# Nanobody Mutations at a Helical Site on a Nucleotidyltransferase Domain

The most distinctive residue of this site is an arginine, a positive charge on a helical surface that also offers leucines, a small alanine and several polar side chains. It belongs to a polymerase beta nucleotidyltransferase domain-containing protein from Desulfobacteraceae. The binder was a nanobody of 117 residues, which met the site with all three of its CDR loops. Both sequences are numbered sequentially along the chain, not by an antibody scheme.

Target sequence: MTEDKKMIENLKKIFHELQHYFIFVYLFGSLARKDHTESSDLDIAVYVEENIKQDYFDIKSELYLQLSRALKINRIDIVVMNQCQNLMLLNNIITHGQLIYEKDQSARIEYEQKISHNAIDFKHQRKRVMGV

Starting nanobody: QVQLVESGGGLVQSGDSLRLSCTASGRTISSFIMGWYRQAPGKRRELVADIPIVDNTNYADSVKGRFTISRDNTKDTVYLQMNSLKPEDTAVYYCNAFRLLPSGEYWGKGTQVTVSS

Backbone model:
């Protein structure tokens, strides 16, 4: 079993244990593109349960603790998709990212369609304004 | 509420082995980072080993290669296998369970390990 495949299996186990907090999760960045650099950046995008009472900061802190201890990785970037306003980043994640955890497929598909539609509209408006 | 009870301590000679157990009650341990700490008289409590929710264990340099931490979530139990014991390993050993959310940090009352030369 490759180190990347073992890492993804460990990620799935971690998110299973934390399933109360998350609806779906993507791995993105170099690991998702199978870009085998020696840099150990881990890029995770999470969609948090809609009716969660806990602060997103606290959820992110717990996830960082569990990921860093379990995977022995120093640099972890966590995007909370619920509060992210970077439409191009979100579109990249849903298009090129690897789905590693999913609790509710209908919720994920609805979210992806919303982001895809908004990304198309944003690109259209950029072309109109910039003359391209 | 988690209660942690350590067992397996005792008096042994240099070079001997001991196995410590820590059994949790009140709540399952599957979502906790579990750890063993030790405190010698007049010294700060120090991490000996921990095991996160997957089996990617961490060890203090002073015990690496001699001690092994493991967990059995079906029994809510964490073990510390201590081989090649040295007088410097003499301490009270404490079990710890930790997570940030839901917030929880729990300590056992400790078990004495004494290694004579």
């Amino acid at each position: 079993m490759t180190e990347d495949k073992k890492m993804i299996e460990n990620l799935k186990k971690i998110f299973h244990e934390l399933q109360h907090y998350f609806i779906f999760v993507y791995l993105f960045g170099s690991l998702a593109r199978k870009d085998h650099t020696e840099s150990s950046d881990l890029d995770i995008a999470v969609y948090v349960e809609e009716n969660i009472k806990q602060d997103y900061f606290d959820i992110k802190s717990e996830l960082y603790l569990q990921l860093s201890r379990a995977l022995k990785i120093n640099r972890i970037d966590i995007v909370v998709m619920n509060q992210c306003q970077n439409l191009m980043l979100l579109n990249n994640i849903i298009t090129h990212g690897q789905l590693i955890y999913e609790k509710d497929q209908s919720a994920r598909i609805e979210y992806e369609q919303k982001i895809s539609h908004n990304a198309i509209d944003f690109k259209h408006q950029r072309k109109r304004v910039m003359g391209v | 509420q988690v209660q942690l009870v350590e067992s397996g301590g005792g008096l042994v000679q240099s070079g001997d082995s001991l196995r410590l157990s820590c059994t949790a009650s009140g709540r399952t341990i599957s979502s906790f980072i579990m750890g063993w700490y030790r405190q010698a008289p007049g010294k700060r409590r120090e991490l000996v080993a921990d095991i996160p929710i997957v089996d990617n264990t961490n060890y203090a340099d002073s015990v690496k290669g001699r001690f092994t931490i493991s967990r059995d979530n079906t029994k809510d139990t964490v073990y510390l296998q201590m081989n090649s014991l040295k007088p410097e390993d003499t301490a009270v050993y404490y079990c710890n369970a930790f997570r940030l959310l839901p917030s929880g940090e729990y300590w056992g009352k400790g078990t004495q390990v004494t290694v004579s030369s």

The arginine is R69 of the target. Around it lie L65, Q66 and A70, with K72 in the adjoining loop; further along are E62, I59 and Y21, and, on another side, N10, K13, I14 and E17. In the starting design, CDR1 reached E17 through S30, CDR2 covered the region from N10 to K72, and CDR3 placed L100 and L101 against E62 and its neighbours.

The structures and the rankings alike were computed; no binding was measured. Each candidate was made from the best design so far and replaced it only if it ranked higher.

## N58S

The first candidate carried one mutation in CDR2, N58S. In the starting design N58 made only marginal contact with the target's R69 and K72. The shorter serine keeps a polar group at the position.

The candidate ranked far lower than the starting design, which was kept. The model did not place it on the target with confidence, so no new contacts can be read. The slight contacts of N58 do not explain so large a drop.

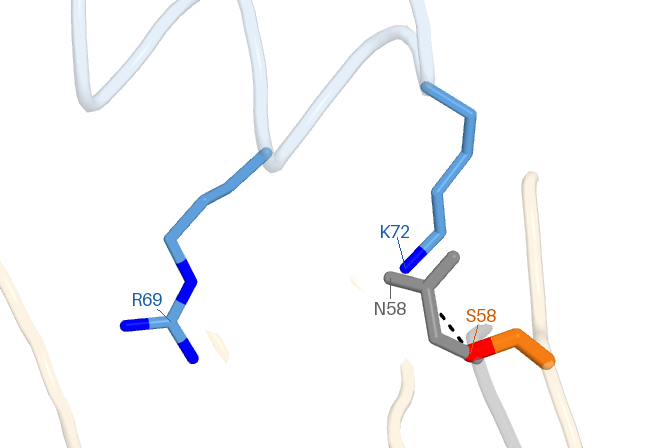
Close-up of N58S, with the old side chain in gray, the new one in orange, and target residues R69 and K72 in blue. Dashes in these pictures mark polar contacts in a single prediction; only those that persist from model to model count as bonds in the text.

## P52N + N56T + N58D

Three CDR2 mutations were combined next. P52 packed on the target's R69 and A70. N56 hydrogen-bonded through its side chain to the backbone of A70 and to K72, and also packed on both residues. N58 lay at the margin, near R69 and K72.

Predicted binding was greatly reduced, and the starting design stayed in place. No reliable pose emerged. Threonine is shorter than asparagine and lacks its amide, so N56T may have cost some hydrogen bonding, but the three mutations cannot be separated.

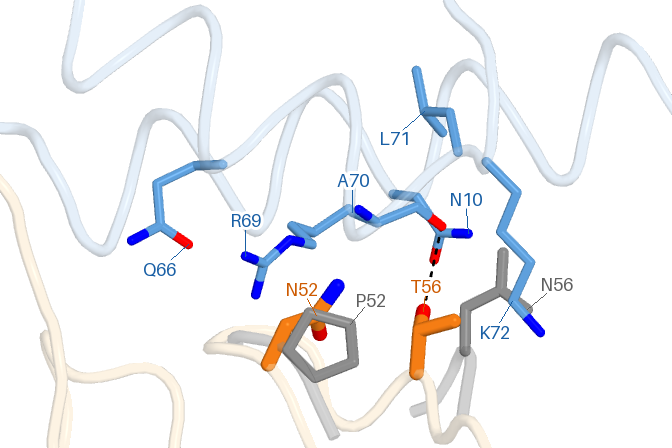
Close-up of P52N and N56T, with target residues Q66, R69, A70 and K72 among those drawn.

## L100Y

This candidate changed a single CDR3 residue, L100Y. L100 packed on the target's S61, E62 and L65, while its backbone hydrogen-bonded to E62.

The mutation was predicted to strengthen binding, a plain improvement, and L100Y was carried forward as the best design so far. Y100 packed on E62, L65, Q66 and R69, and its backbone bond moved to Q66. Nearby, L101 gained packing on F22 and L63, and P102 on Y21, although I33 and I53 gave up some contacts. A likely reason is that the larger aromatic side chain covers more of this mixed surface than leucine did.

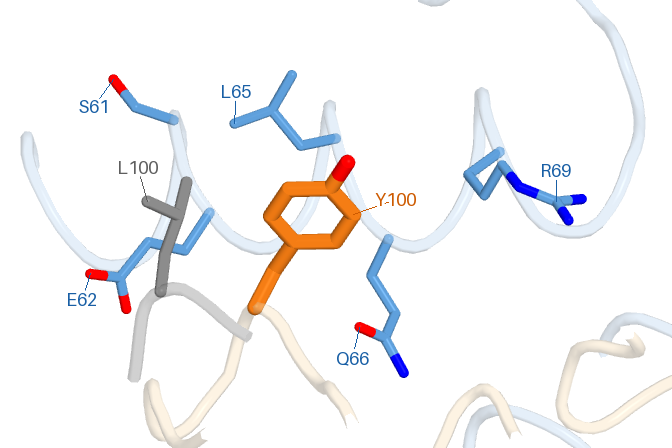
Close-up of L100Y, with target residues S61, E62, L65, Q66 and R69.

## D50Y

In the best design so far, D50 of CDR2 formed a salt bridge with the target's R69. The mutation D50Y replaced this small acid with a large, uncharged aromatic residue.

It was predicted to destabilize the complex severely, and the candidate was set aside. Its pose was too uncertain to show what Y50 would touch. Tyrosine has no negative charge to pair with R69, which probably contributed to the loss.

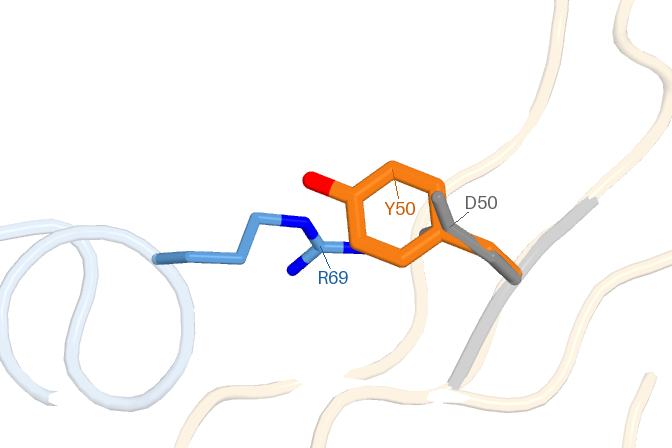
Close-up of D50Y, the variant laid onto the earlier design's pose, with target residue R69.

## T57I + L101V + P102G

Here one CDR2 mutation joined two in CDR3. The backbone of T57 hydrogen-bonded to the target's K72. L101 packed on Y21, F22, I59, E62 and L63, and P102 packed on Y21.

The candidate scored far below the best design so far, which remained unchanged. Contacts could not be assigned with any confidence. Valine and glycine are both smaller than the residues they replaced, so weaker packing around Y21 is a reasonable inference, though the share of each mutation is unknown.

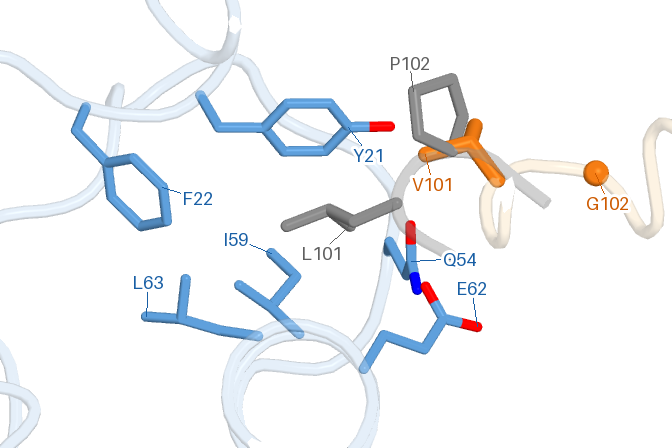
Close-up of L101V and P102G, laid onto the earlier design's pose, with target residues Y21, F22, Q54, I59, E62 and L63.

## D50L + R99E + Y100V

This candidate altered both charged and aromatic positions. D50 held its salt bridge with the target's R69, R99 of CDR3 only grazed Q66, and Y100 packed on E62, L65, Q66 and R69 while its backbone bonded to Q66.

Predicted binding fell sharply, so the three mutations were not kept. The model gave no dependable arrangement at the interface. D50L removes the charge facing R69 and Y100V removes an aromatic ring; either could have mattered, and the combination does not say which did.

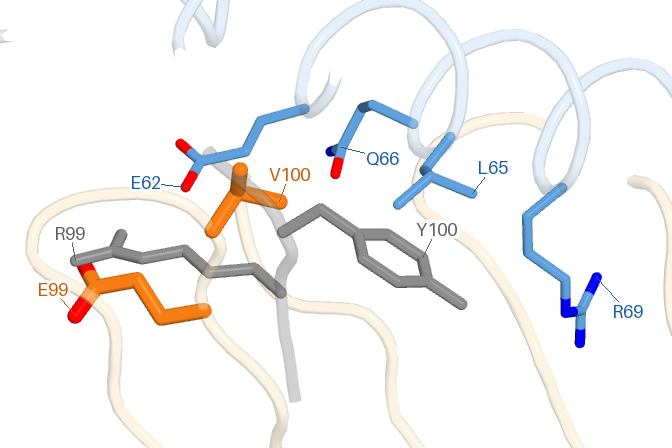
Close-up of R99E and Y100V, laid onto the earlier design's pose, with target residues E62, L65, Q66 and R69.

## Y100I

Y100I tested the aromatic position alone. Y100 still packed on the target's E62, L65, Q66 and R69, with its backbone bonded to Q66. Isoleucine is greasy like the original leucine, but branched, and it has no ring.

The candidate ranked far lower, and Y100 was retained. Where I100 would sit could not be determined. The result is consistent with a need for tyrosine's size and aromatic character beside these partly polar target residues.

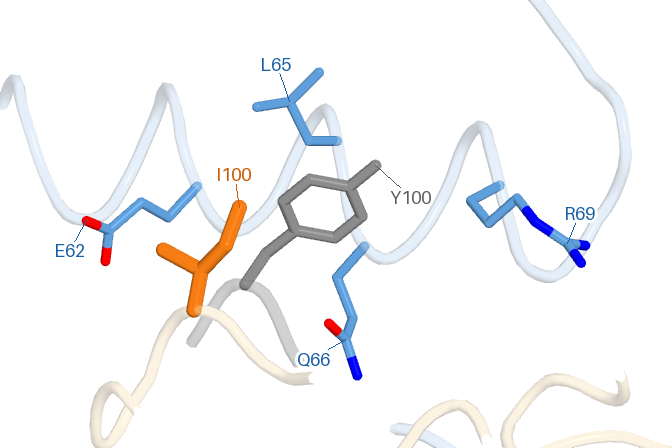
Close-up of Y100I, laid onto the earlier design's pose, with target residues E62, L65, Q66 and R69.

## D50G

The mutation D50G removed the side chain of D50 entirely, and with it the group that formed the salt bridge with the target's R69.

The complex was predicted to be strongly destabilized, and D50 stayed. No trustworthy contacts were modelled for G50. Glycine cannot supply a charge for R69, the likeliest reason for the drop.

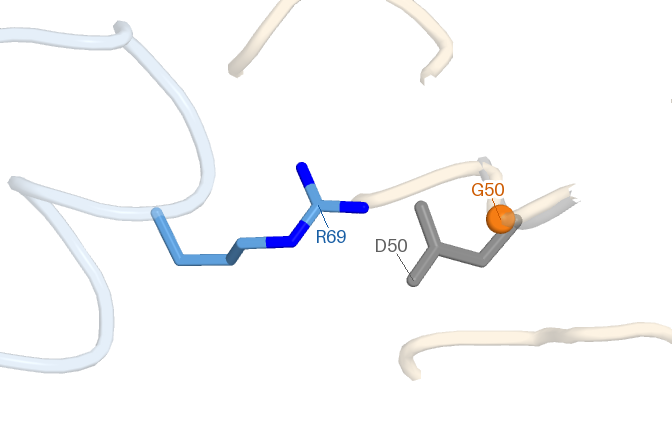
Close-up of D50G, laid onto the earlier design's pose, with target residue R69.

## D50P + I51Y + I53L

Three CDR2 residues changed together. D50 paired with the target's R69, I51 had no steady contact with the target, and I53 packed on I14 and E17.

This candidate scored far below the best design so far and was dropped. Its interface could not be resolved. Loss of the acid at position 50 may have contributed, but the mutations at 51 and 53 were never tested alone.

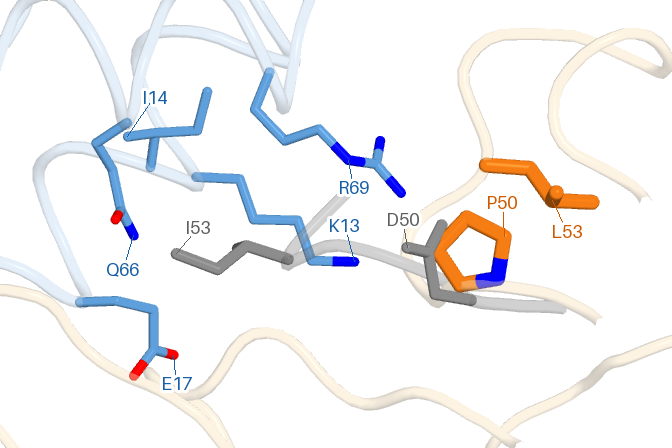
Close-up of D50P and I53L, laid onto the earlier design's pose, with target residues K13, I14, E17, Q66 and R69.

## P52T + R99Q + Y100L

This candidate returned position 100 to leucine while changing two other residues. P52 packed on the target's A70, R99 made a fleeting contact with Q66, and Y100 packed on E62, L65, Q66 and R69, with its backbone bonded to Q66.

Predicted binding was much reduced, and nothing was carried forward. The computed pose was not reliable enough to interpret. Loss of the aromatic ring may be part of the reason, but L100 was also present in the starting design, so P52T and R99Q may have contributed.

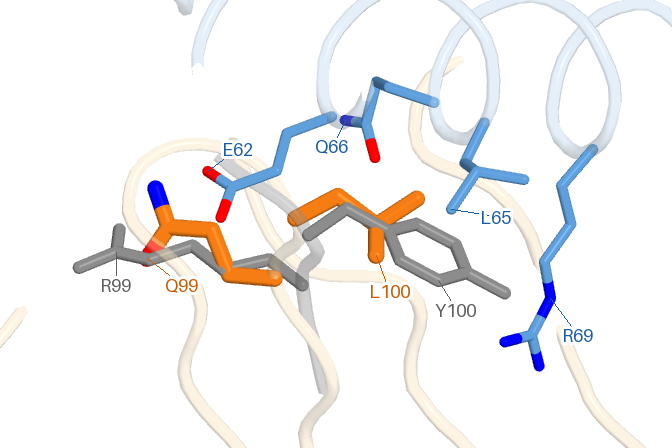
Close-up of R99Q and Y100L, with target residues E62, L65, Q66 and R69.

## S31Y + D50E + V54R

The next mutations spanned CDR1 and CDR2. S31 lay at the edge of the contact, near the target's E17 and Q66. D50 formed its salt bridge with R69, and V54 packed on N10, K13, I14 and A70.

The combination was predicted to weaken binding severely, and the best design so far was kept. No settled set of contacts came out of the model. V54R brings a long, positively charged side chain close to K13, a plausible source of repulsion, though the other two mutations may share the blame.

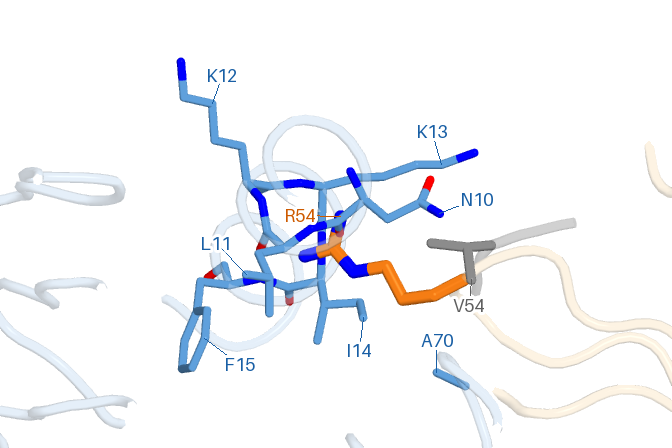
Close-up of V54R, laid onto the earlier design's pose, with target residues N10, K13, I14 and A70 among those drawn.

## D50E

D50E was then made alone. It kept the negative charge that D50 offered to the target's R69, on a slightly longer side chain.

The candidate ranked lower, by a clear margin but not a drastic one, and D50 was retained. E50 still formed the salt bridge with R69, and Y100 even gained a hydrogen bond to R69. The listed contacts therefore do not explain the decline; the extra length of glutamate may simply suit the site less well.

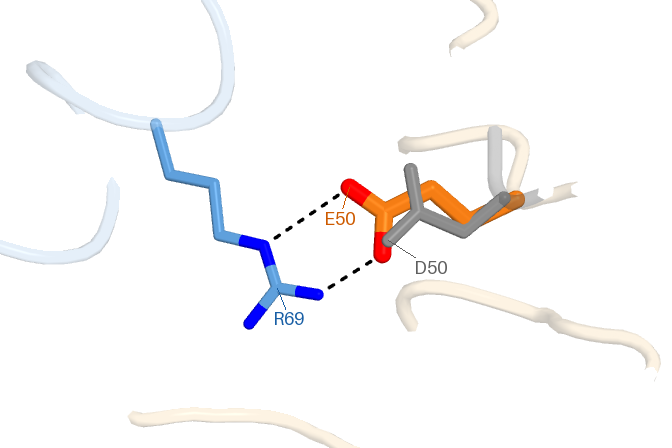
Close-up of D50E, with target residue R69.

## S31P + T57A + N58S

Three residues with modest contacts changed at once. S31 of CDR1 sat loosely by the target's E17 and Q66, the backbone of T57 hydrogen-bonded to K72, and N58 lay near R69.

Predicted binding was improved, again plainly, and all three mutations were carried forward with L100Y. P31 stayed near E17 and Q66, the backbone of A57 kept its bond to K72, and S58 lay near R69 and K72. Elsewhere, I53 lost its packing on I14, while Y100 lost its packing on R69 and its backbone bond to Q66. The contacts thus give no clear reason for the gain, nor do they show which mutation produced it.

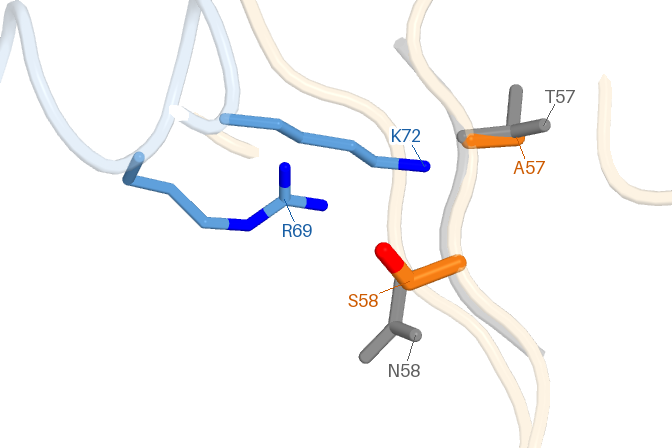
Close-up of T57A and N58S, with target residues R69 and K72.

## V54Y

V54 packed on the target's N10, K13, I14 and A70. The single mutation V54Y put a much larger aromatic side chain in its place.

It was predicted to destabilize the complex strongly, and V54 remained. The model offered no firm position for Y54. Tyrosine is probably too bulky for the space that valine fills.

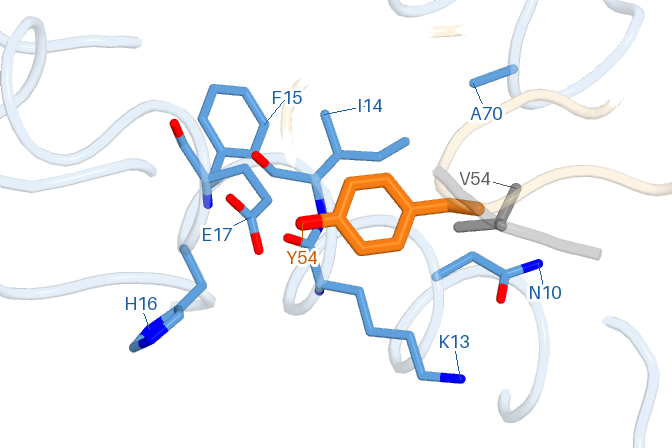
Close-up of V54Y, laid onto the earlier design's pose, with target residues N10, K13, I14, E17 and A70 among those drawn.

## Y100S + L101R + P102L

Three neighbouring CDR3 residues changed together. Y100 packed on the target's E62, L65 and Q66. L101 packed on L18, Y21, F22, I59, E62 and L63, and its backbone bonded to Q66. P102 packed on Y21.

The candidate ranked far lower and was rejected. Its contacts could not be established. Placing a charged arginine where leucine met mostly hydrophobic residues is a likely penalty, but the effects of the three mutations remain tangled.

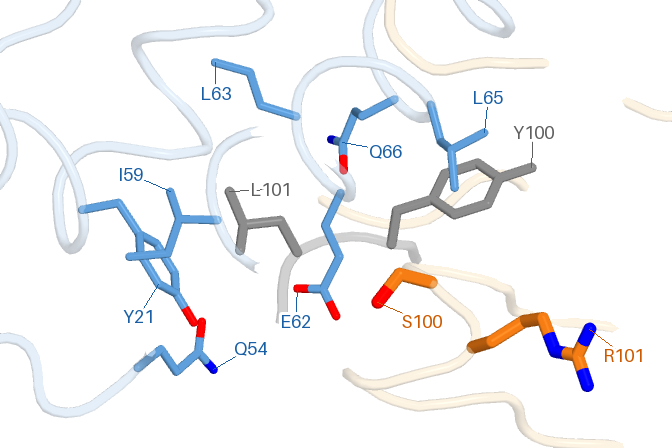
Close-up of Y100S and L101R, laid onto the earlier design's pose, with target residues Y21, Q54, I59, E62, L63, L65 and Q66.

## A57I + Y100F + L101Y

This candidate enlarged two residues and removed a hydroxyl from a third. The backbone of A57 bonded to the target's K72, Y100 packed on E62, L65 and Q66, and L101 packed on the group from L18 to L63, with its backbone bonded to Q66.

Predicted binding was reduced greatly, and the best design so far stood. No clear pose was obtained. Tyrosine may be too large for the place of L101, but that cannot be separated from the other changes.

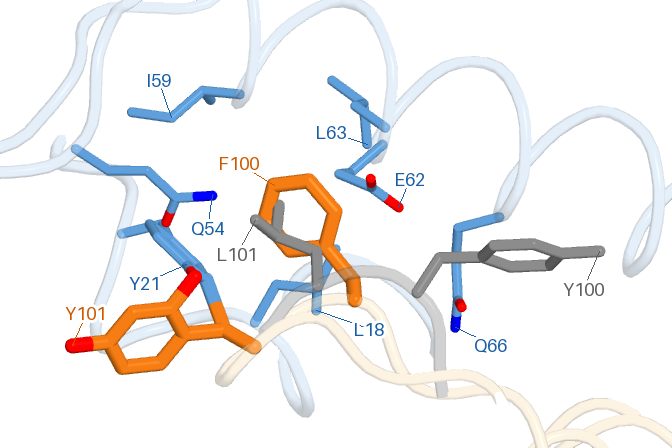
Close-up of Y100F and L101Y, with target residues L18, Y21, Q54, I59, E62, L63 and Q66.

## The Best Design Overall

The best design overall was the one reached with S31P + T57A + N58S on top of L100Y. It ranked far above the starting nanobody, although its modelled interface is only moderately confident.

Final nanobody: QVQLVESGGGLVQSGDSLRLSCTASGRTISPFIMGWYRQAPGKRRELVADIPIVDNASYADSVKGRFTISRDNTKDTVYLQMNSLKPEDTAVYYCNAFRYLPSGEYWGKGTQVTVSS

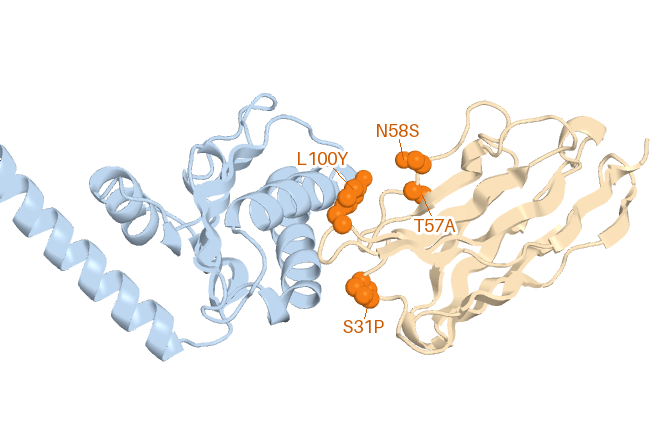
The whole final complex, with the target in pale blue, the binder in pale orange, and the side chains that differ from the start as orange spheres.

## What This Target Wants from a Binder

The predictions favor an aspartate at position 50, facing the target's R69. Uncharged tyrosine and glycine each ranked far lower alone, and glutamate ranked lower even with its salt bridge intact. Both the charge and the short side chain seem to matter.

At position 100 they favor tyrosine, against E62, L65 and Q66. It improved on leucine, and isoleucine alone fared far worse. Valine, leucine, serine and phenylalanine appeared only in combinations that failed to rank higher, so the value of the hydroxyl is unsettled.

Position 54 favors a small hydrophobic side chain such as valine beside N10, K13, I14 and A70. Tyrosine alone ranked far lower; arginine did so only in company. Leucine at 101 and proline at 102 supply the modelled packing around Y21, and every combination that altered them ranked far lower, without showing which change was at fault. P52 and N56 also deserve caution, on similarly mixed evidence.

The edge positions depend on context. Proline at 31, alanine at 57 and serine at 58 were favored together, yet N58S alone ranked far lower in the starting design. Because position 57 bonds to K72 through its backbone, alanine can preserve that contact. A sensible course is to keep D50, V54, Y100 and L101, avoid bulk at 54 and loss of charge at 50, and test edge mutations in the background where they will be used.